Fitting a nanobody to a helical face of a carrier domain

How can a binder cover exposed greasy side chains while accommodating the charges beside them? That is the problem posed by a carrier domain-containing protein from Catenulispora, whose largely helical site mixes aromatic and aliphatic residues with arginine, lysine and aspartate. Structures and outcomes here are all computed, and no experiment supports the verdicts on binding.

Target: MPDVNVSVRTPAEDLTEPAALADRVAAVFGKRLDVPDYGPDDDFFGRGGSSFLAALCVADLKKAGLTLAIQDVFLAKTPRAVAERIAAPQKVR

Starting nanobody: QVQLQESGGGLVQAGGSLRLSCAASGTTFSINGMGWYRQAPGKEREFVAAITPFGISVYADSVKGRFTISRDNAKNTVYLQMNSLKPEDTAVYYCAVDQRPSPGSRPYLYWGQGTQVTVSS

Here is the predicted structure of the unmutated complex.
Amino acid sequence: MPDVNVSVRTPAEDLTEPAALADRVAAVFGKRLDVPDYGPDDDFFGRGGSSFLAALCVADLKKAGLTLAIQDVFLAKTPRAVAERIAAPQKVR
Amino acid sequence: QVQLQESGGGLVQAGGSLRLSCAASGTTFSINGMGWYRQAPGKEREFVAAITPFGISVYADSVKGRFTISRDNAKNTVYLQMNSLKPEDTAVYYCAVDQRPSPGSRPYLYWGQGTQVTVSS
């Protein structure tokens, strides 16, 4: 039973996992805000974000192949919540 | 500091089109993004569109499909093509630029003076 396939997942497939995606979103937010240790539960607007910086972050995520609307940042506010919207925007589960 | 000059506003009938321009001049080191906001009377200023130096654009849902943002890198100019205009698009439109004014400085958001767009029914 303890045998597990925890060997290695390819790095590209990790971005479909909410936690890995949250870390990527936090890195994007932190870069645009000049906050190098931006956490997955940090409120974007509470750390000095603006609607324009939110738009630029959406563009950066879009360049990385991740789609969301700027309204998702306004509503979700944290990298973890944004990642949940990107990874599972609706139902189907 | 960057200096921003908007143009192209005016009066247009519903269903019509306008094209706004905003030229950035002065100290324009390291422009990180350009875009547009608007403010209708009695309302808060709201995001309309932005474009990065790589040409990736982002739109507010209320204008997606009707408005197109573009840029001319040689002129440091951003454009907003507004089609299928509605009375609710009536507002002062402001150019916005996020940029570092000098090497080593942090980026700042700069605003133009705005241009009036009025859409009659």

Numbering runs sequentially along each chain, not by an antibody scheme. Every mutation is in the binder, and each design is built on and compared with the reference, the best so far.

Initially, binder Y37, A50, A96, D98 and L109 surround target F52, with Y37 also hydrogen-bonding to its backbone and to target S51. Binder F47, I56 and V58 cover an adjoining patch that includes target A55, V58, A59 and I70.

What does T52S do in CDR2? It is predicted to bind far worse. Either side chain only grazes target L56 and A59, but the hydrogen bond from the binder's S57 backbone to target K62 disappears. Threonine's branched shape may help hold the loop in position.

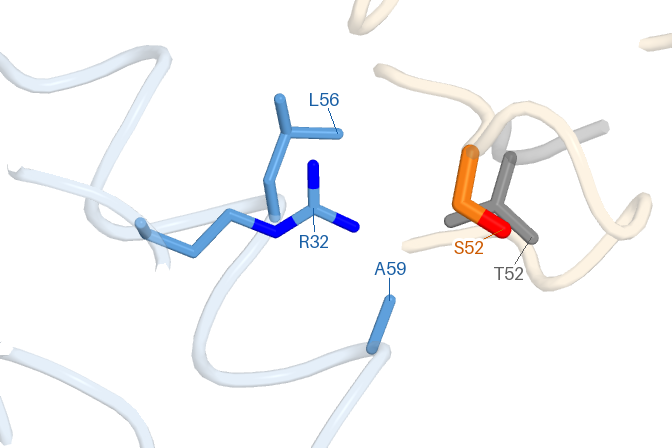
T52S near target R32, L56 and A59, with the old side chain gray, the new one orange and target residues blue. The close-ups each come from a single predicted structure, whose polar contacts are dashed; only those that persist from model to model count as bonds in the text.

How does F54G/I56M/V58L fare? Predicted binding is sharply reduced, and the binder sits differently. Its position 56 gives up target A59 and K62, while its position 58 moves from target A55, V58 and A59 to F52, L53 and L56. Greasy residues are apparently not interchangeable here, though no single mutation can be blamed.

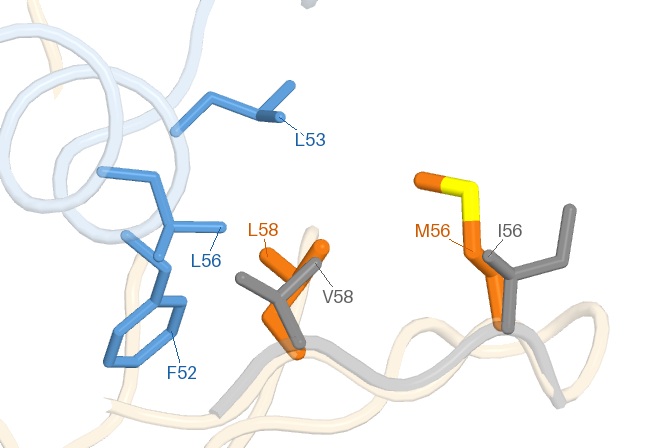
V58L and I56M by target F52, L53 and L56, with the old binder laid onto the new pose.

What follows from N32F/G33D/G35S in CDR1? The design comes out far behind in the prediction, with no reliable placement. The original residues lightly touch target R32, F52 and L56. Replacing both glycines could crowd this surface or strain the loop.

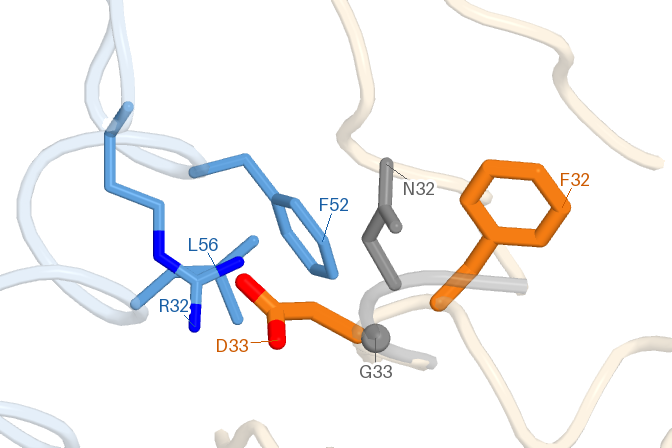
G33D and N32F laid onto the earlier pose, near target R32, F52 and L56.

What about A96W? It is less likely to bind, by the model. The alanine rests against target F52, whereas the tryptophan meets target S51 and I70 in a different pose. The large ring probably takes up room that the target's phenylalanine needs.

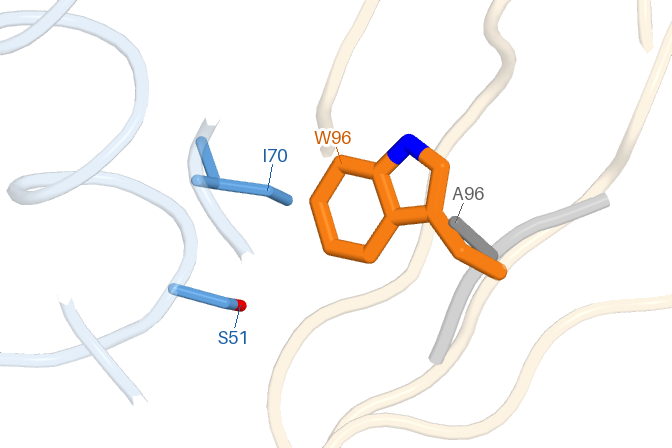
A96W with target S51 and I70, the old binder laid onto the new pose.

How does G35M compare? It is predicted to diminish binding greatly, and no convincing complex forms. The binder's glycine just brushes target F52, so its value may lie in the space it leaves for that ring.

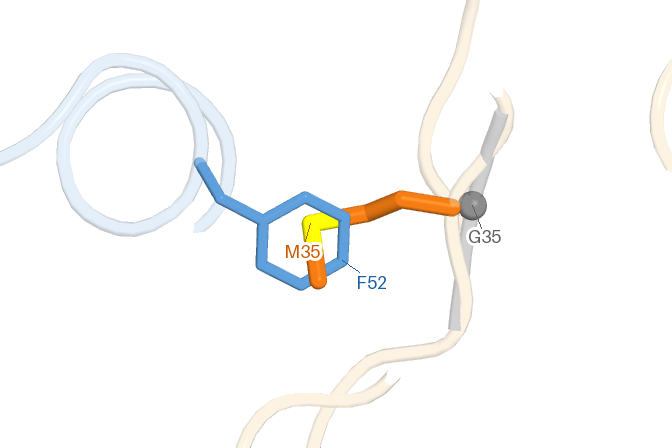
G35M beside target F52, laid onto the earlier pose.

Where does T52Y/F54W/I56D land? It falls far behind in the prediction, without a dependable pose. Binder I56 had nestled against target A59 and K62. Aspartate might pair with lysine but offers little nonpolar surface, and the bulkier rings may add crowding.

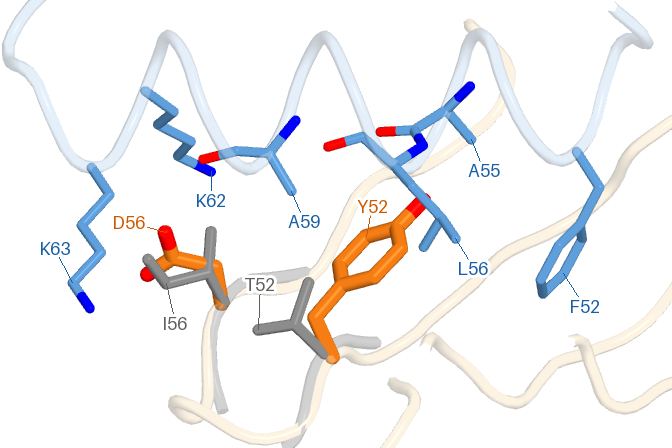
T52Y and I56D laid onto the earlier pose, near target L56, A59 and K62.

What happens with P53I/I56L/V58E? The design is much less likely to bind, by the model, and its position is unresolved. Binder P53 has no lasting target contact but may shape the loop. Glutamate brings charge to where the binder's valine covered target A55, V58 and A59, a plausible cost.

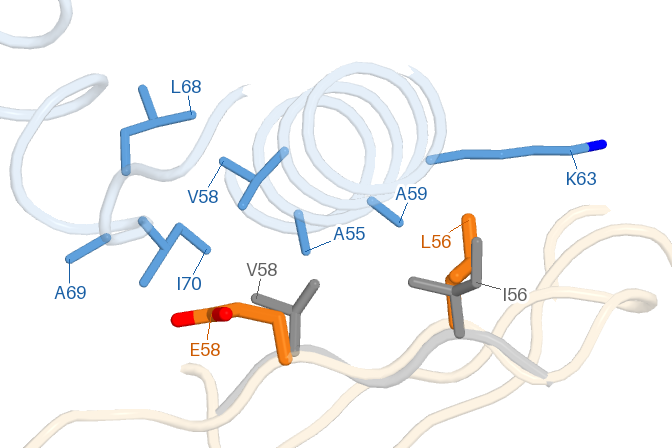
V58E and I56L laid onto the earlier pose, near target A55, V58 and A59.

What is the effect of F54I? Predicted binding is improved, and this design becomes the reference. The phenylalanine only skims target K63, whereas isoleucine settles against it. A branched aliphatic group may fit the hydrocarbon stretch of that lysine more comfortably than a flat ring.

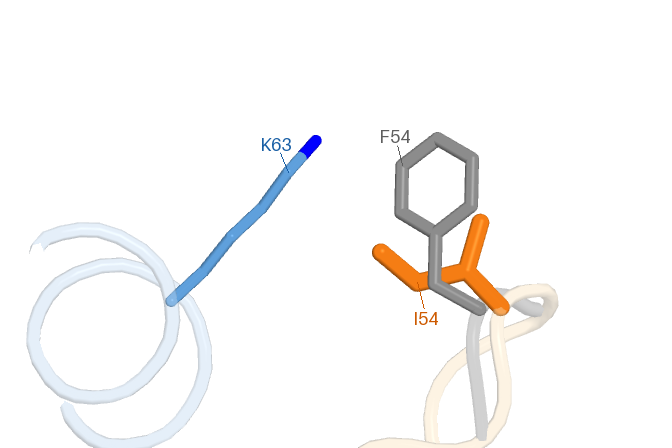
F54I beside target K63.

With F54I in place, how does I56L/V58E/R100V do? It is predicted to bind far worse, with no trustworthy arrangement. In the reference, binder I56 contacts target A59, K62 and K63, and binder R100 forms a salt bridge with target D34. Valine cannot make that bridge, and glutamate again replaces a nonpolar contact, so either could contribute.

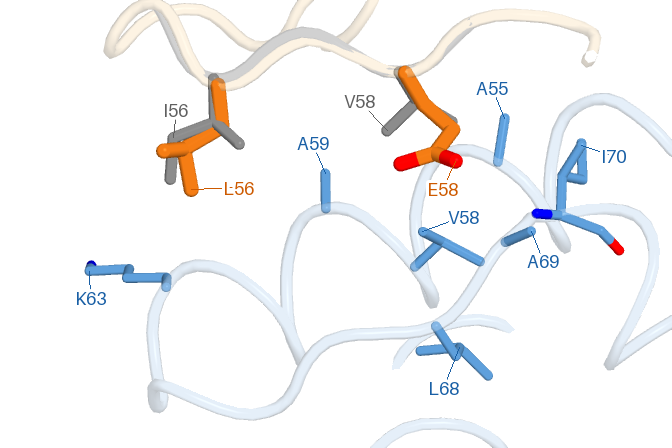
V58E and I56L laid onto the earlier pose, by target A55, V58, A59 and K63.

What comes of G35Y/A50W/V58Y? Predicted binding is heavily reduced, and the model cannot settle on a pose. Aromatic rings replace small residues facing target F52 and the patch around target A55. Together they probably overfill the interface.

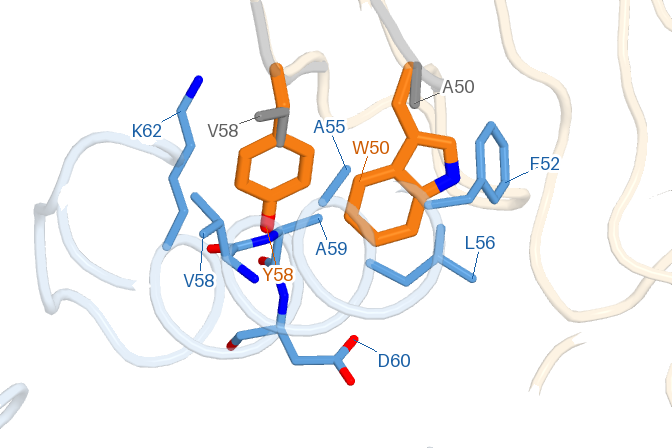
V58Y and A50W laid onto the earlier pose, near target F52, A55 and A59.

How does G35R perform? It comes out far behind in the prediction and finds no credible placement. Arginine brings bulk and charge next to target F52. Since uncharged methionine also fares poorly here, size is the simpler explanation.

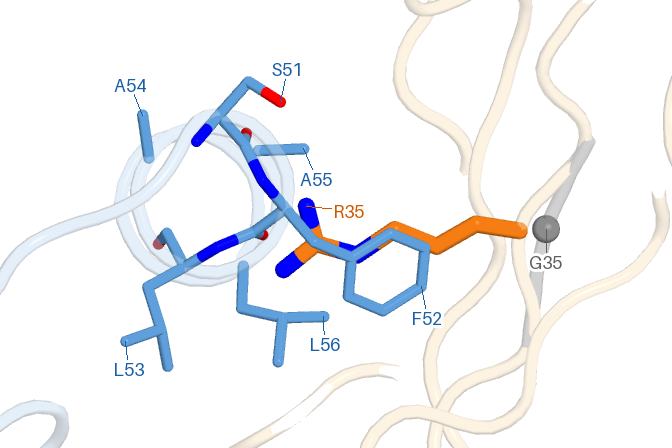
G35R laid onto the earlier pose, near target S51, F52 and L53.

What does V58N/D98Q/L109I bring? It is predicted to diminish binding severely. Yet binder N58 hydrogen-bonds to target K62 and the A55 backbone, binder Q98 hydrogen-bonds to target R32, and binder I109 touches target F52 and L53. These gains leave the result unexplained, although position 98 does lose target F52 and L56, and position 58 loses target A59. New polar bonds may not repay lost nonpolar fit.

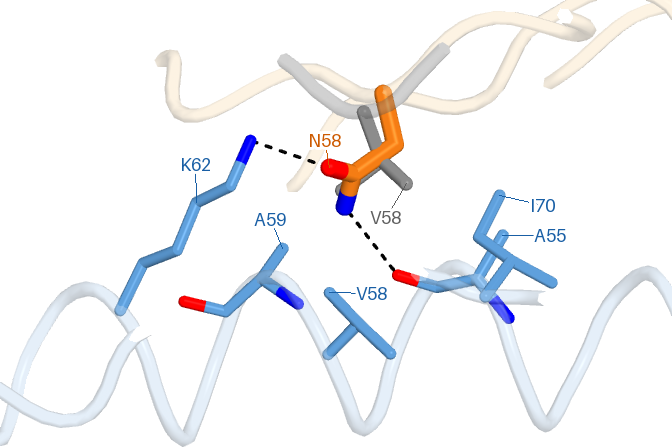
V58N among target A55, V58, A59, K62 and I70.

And N32Y? The design is far less likely to bind, by the model, and lacks a reliable pose. The binder's asparagine lies at the edge of target R32 and L56. Tyrosine can stack with arginine, but may be too large for this spot.

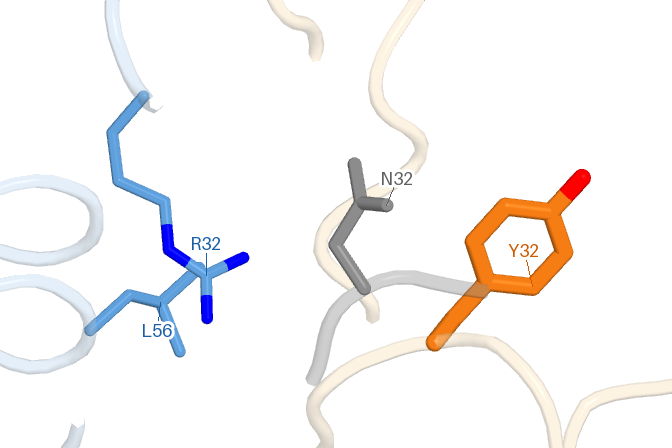
N32Y near target R32 and L56, laid onto the earlier pose.

How does T52D/D98G/P107R turn out? It is predicted to bind much worse, with no clear docking. Glycine removes the binder side chain lying against target F52 and L56, aspartate puts charge near target L56 and A59, and CDR3 loses a stiffening proline. Their effects cannot be separated.

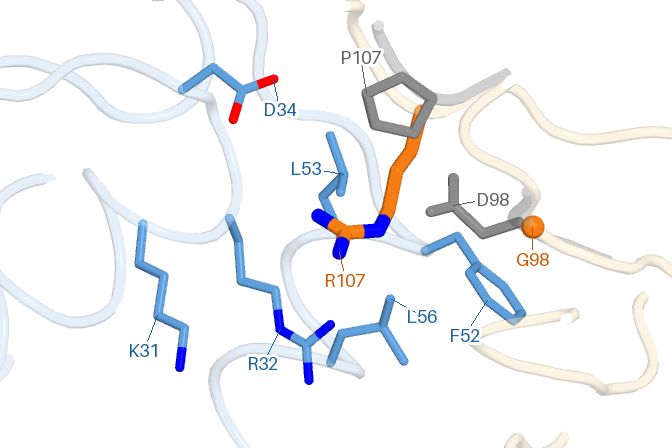
P107R and D98G laid onto the earlier pose, near target R32, D34, F52 and L56.

What does N32T change? Predicted binding is reduced. The new residue's backbone hydrogen-bonds to target R32, and binder D61 gains a bond to target Q71. However, binder R100 trades its salt bridge with target D34 for a bond to the target's R32 backbone, which may outweigh the gains.

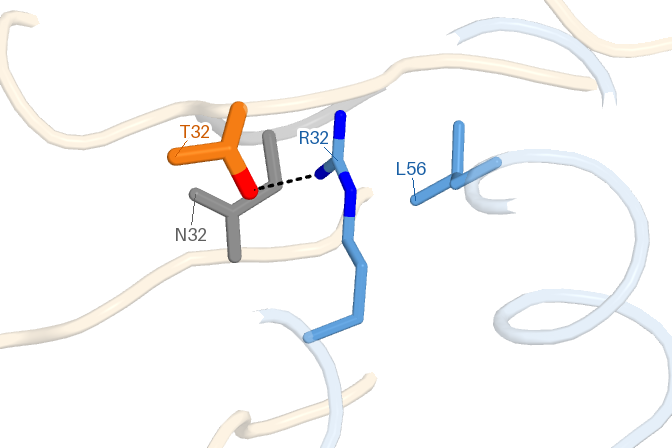
N32T near target R32 and L56.

What about P107R alone? It comes out behind in the prediction. The proline grazes target D34, but the arginine forms no salt bridge there and instead brushes the like-charged target R32. Binder D98 also loses target L56, suggesting that proline helps to position CDR3.

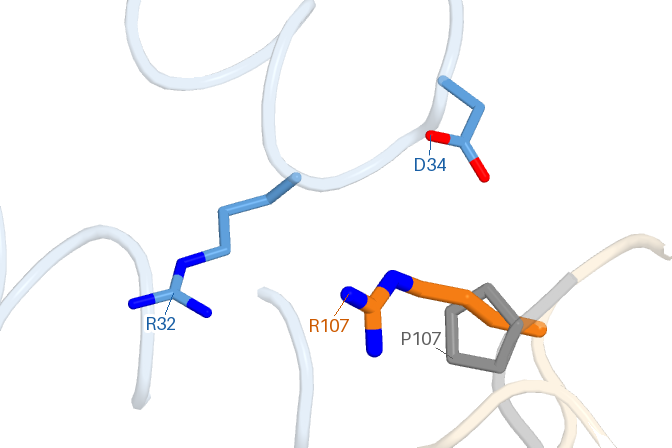
P107R with target R32 and D34.

What results from I54G/S57T/D98N? It is predicted to boost binding and becomes the reference. Binder T57 keeps the backbone hydrogen bond to target K62, and binder N98 stays against target F52 and L56, while binder positions 54 and 56 both let go of target K63. The contacts do not explain the gain. Neutral asparagine may suit its greasy neighbors better than aspartate, but no design tests it alone.

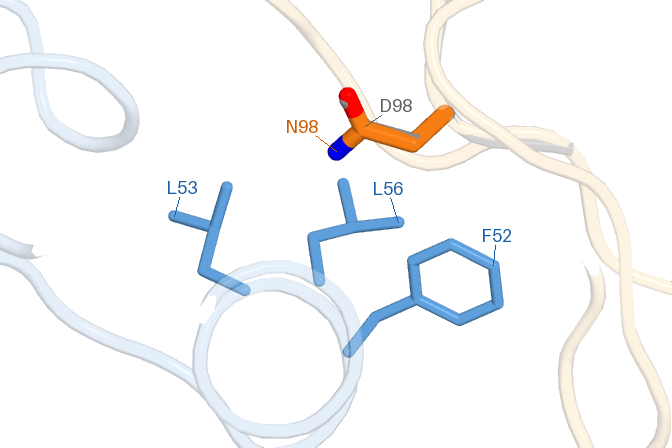
D98N beside target F52, L53 and L56.

On that background, what does G33N/G35S/P107A do? Predicted binding is greatly reduced, and the pose becomes uncertain. Side chains again replace the binder glycines that bordered target F52, which could crowd it, while losing the proline near target R32 and D34 may loosen CDR3.

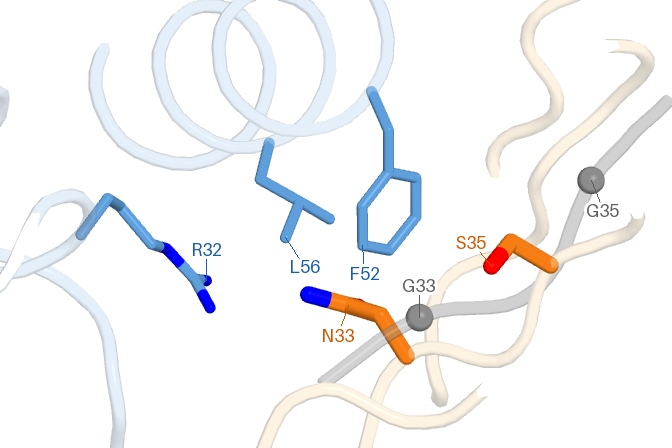
G33N and G35S laid onto the earlier pose, near target R32, F52 and L56.

The best design overall carries F54G/S57T/D98N relative to the start. It is predicted to bind far better than the starting nanobody, with a confidently modelled interface.

Final nanobody: QVQLQESGGGLVQAGGSLRLSCAASGTTFSINGMGWYRQAPGKEREFVAAITPGGITVYADSVKGRFTISRDNAKNTVYLQMNSLKPEDTAVYYCAVNQRPSPGSRPYLYWGQGTQVTVSS

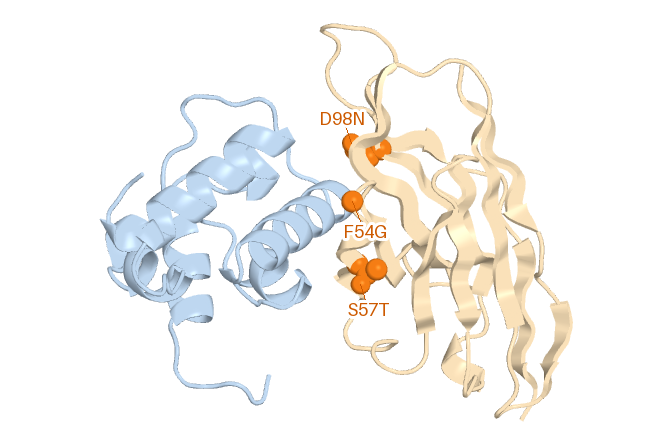
The final complex, with the target pale blue, the binder pale orange and side chains that differ from the start as orange spheres.

The predictions favor a binder that encloses target F52 while leaving it room. Binder Y37 supplies a ring and hydrogen bonds, L109 and N98 provide cover, and G35, A50 and A96 stay small. On the neighboring patch, they favor nonpolar F47, I56 and V58 in the binder, with T52 apparently supporting the backbone bond from position 57 to target K62. At the edge, they favor keeping binder N32, P107 and the R100 salt bridge to target D34, while contact with target K63 appears dispensable. They disfavor bulk at binder positions 35 and 96, and every design that replaces binder V58 falls well behind, though always alongside other mutations. Extra hydrogen bonds bring no predicted benefit in the designs that give up existing contacts to make them.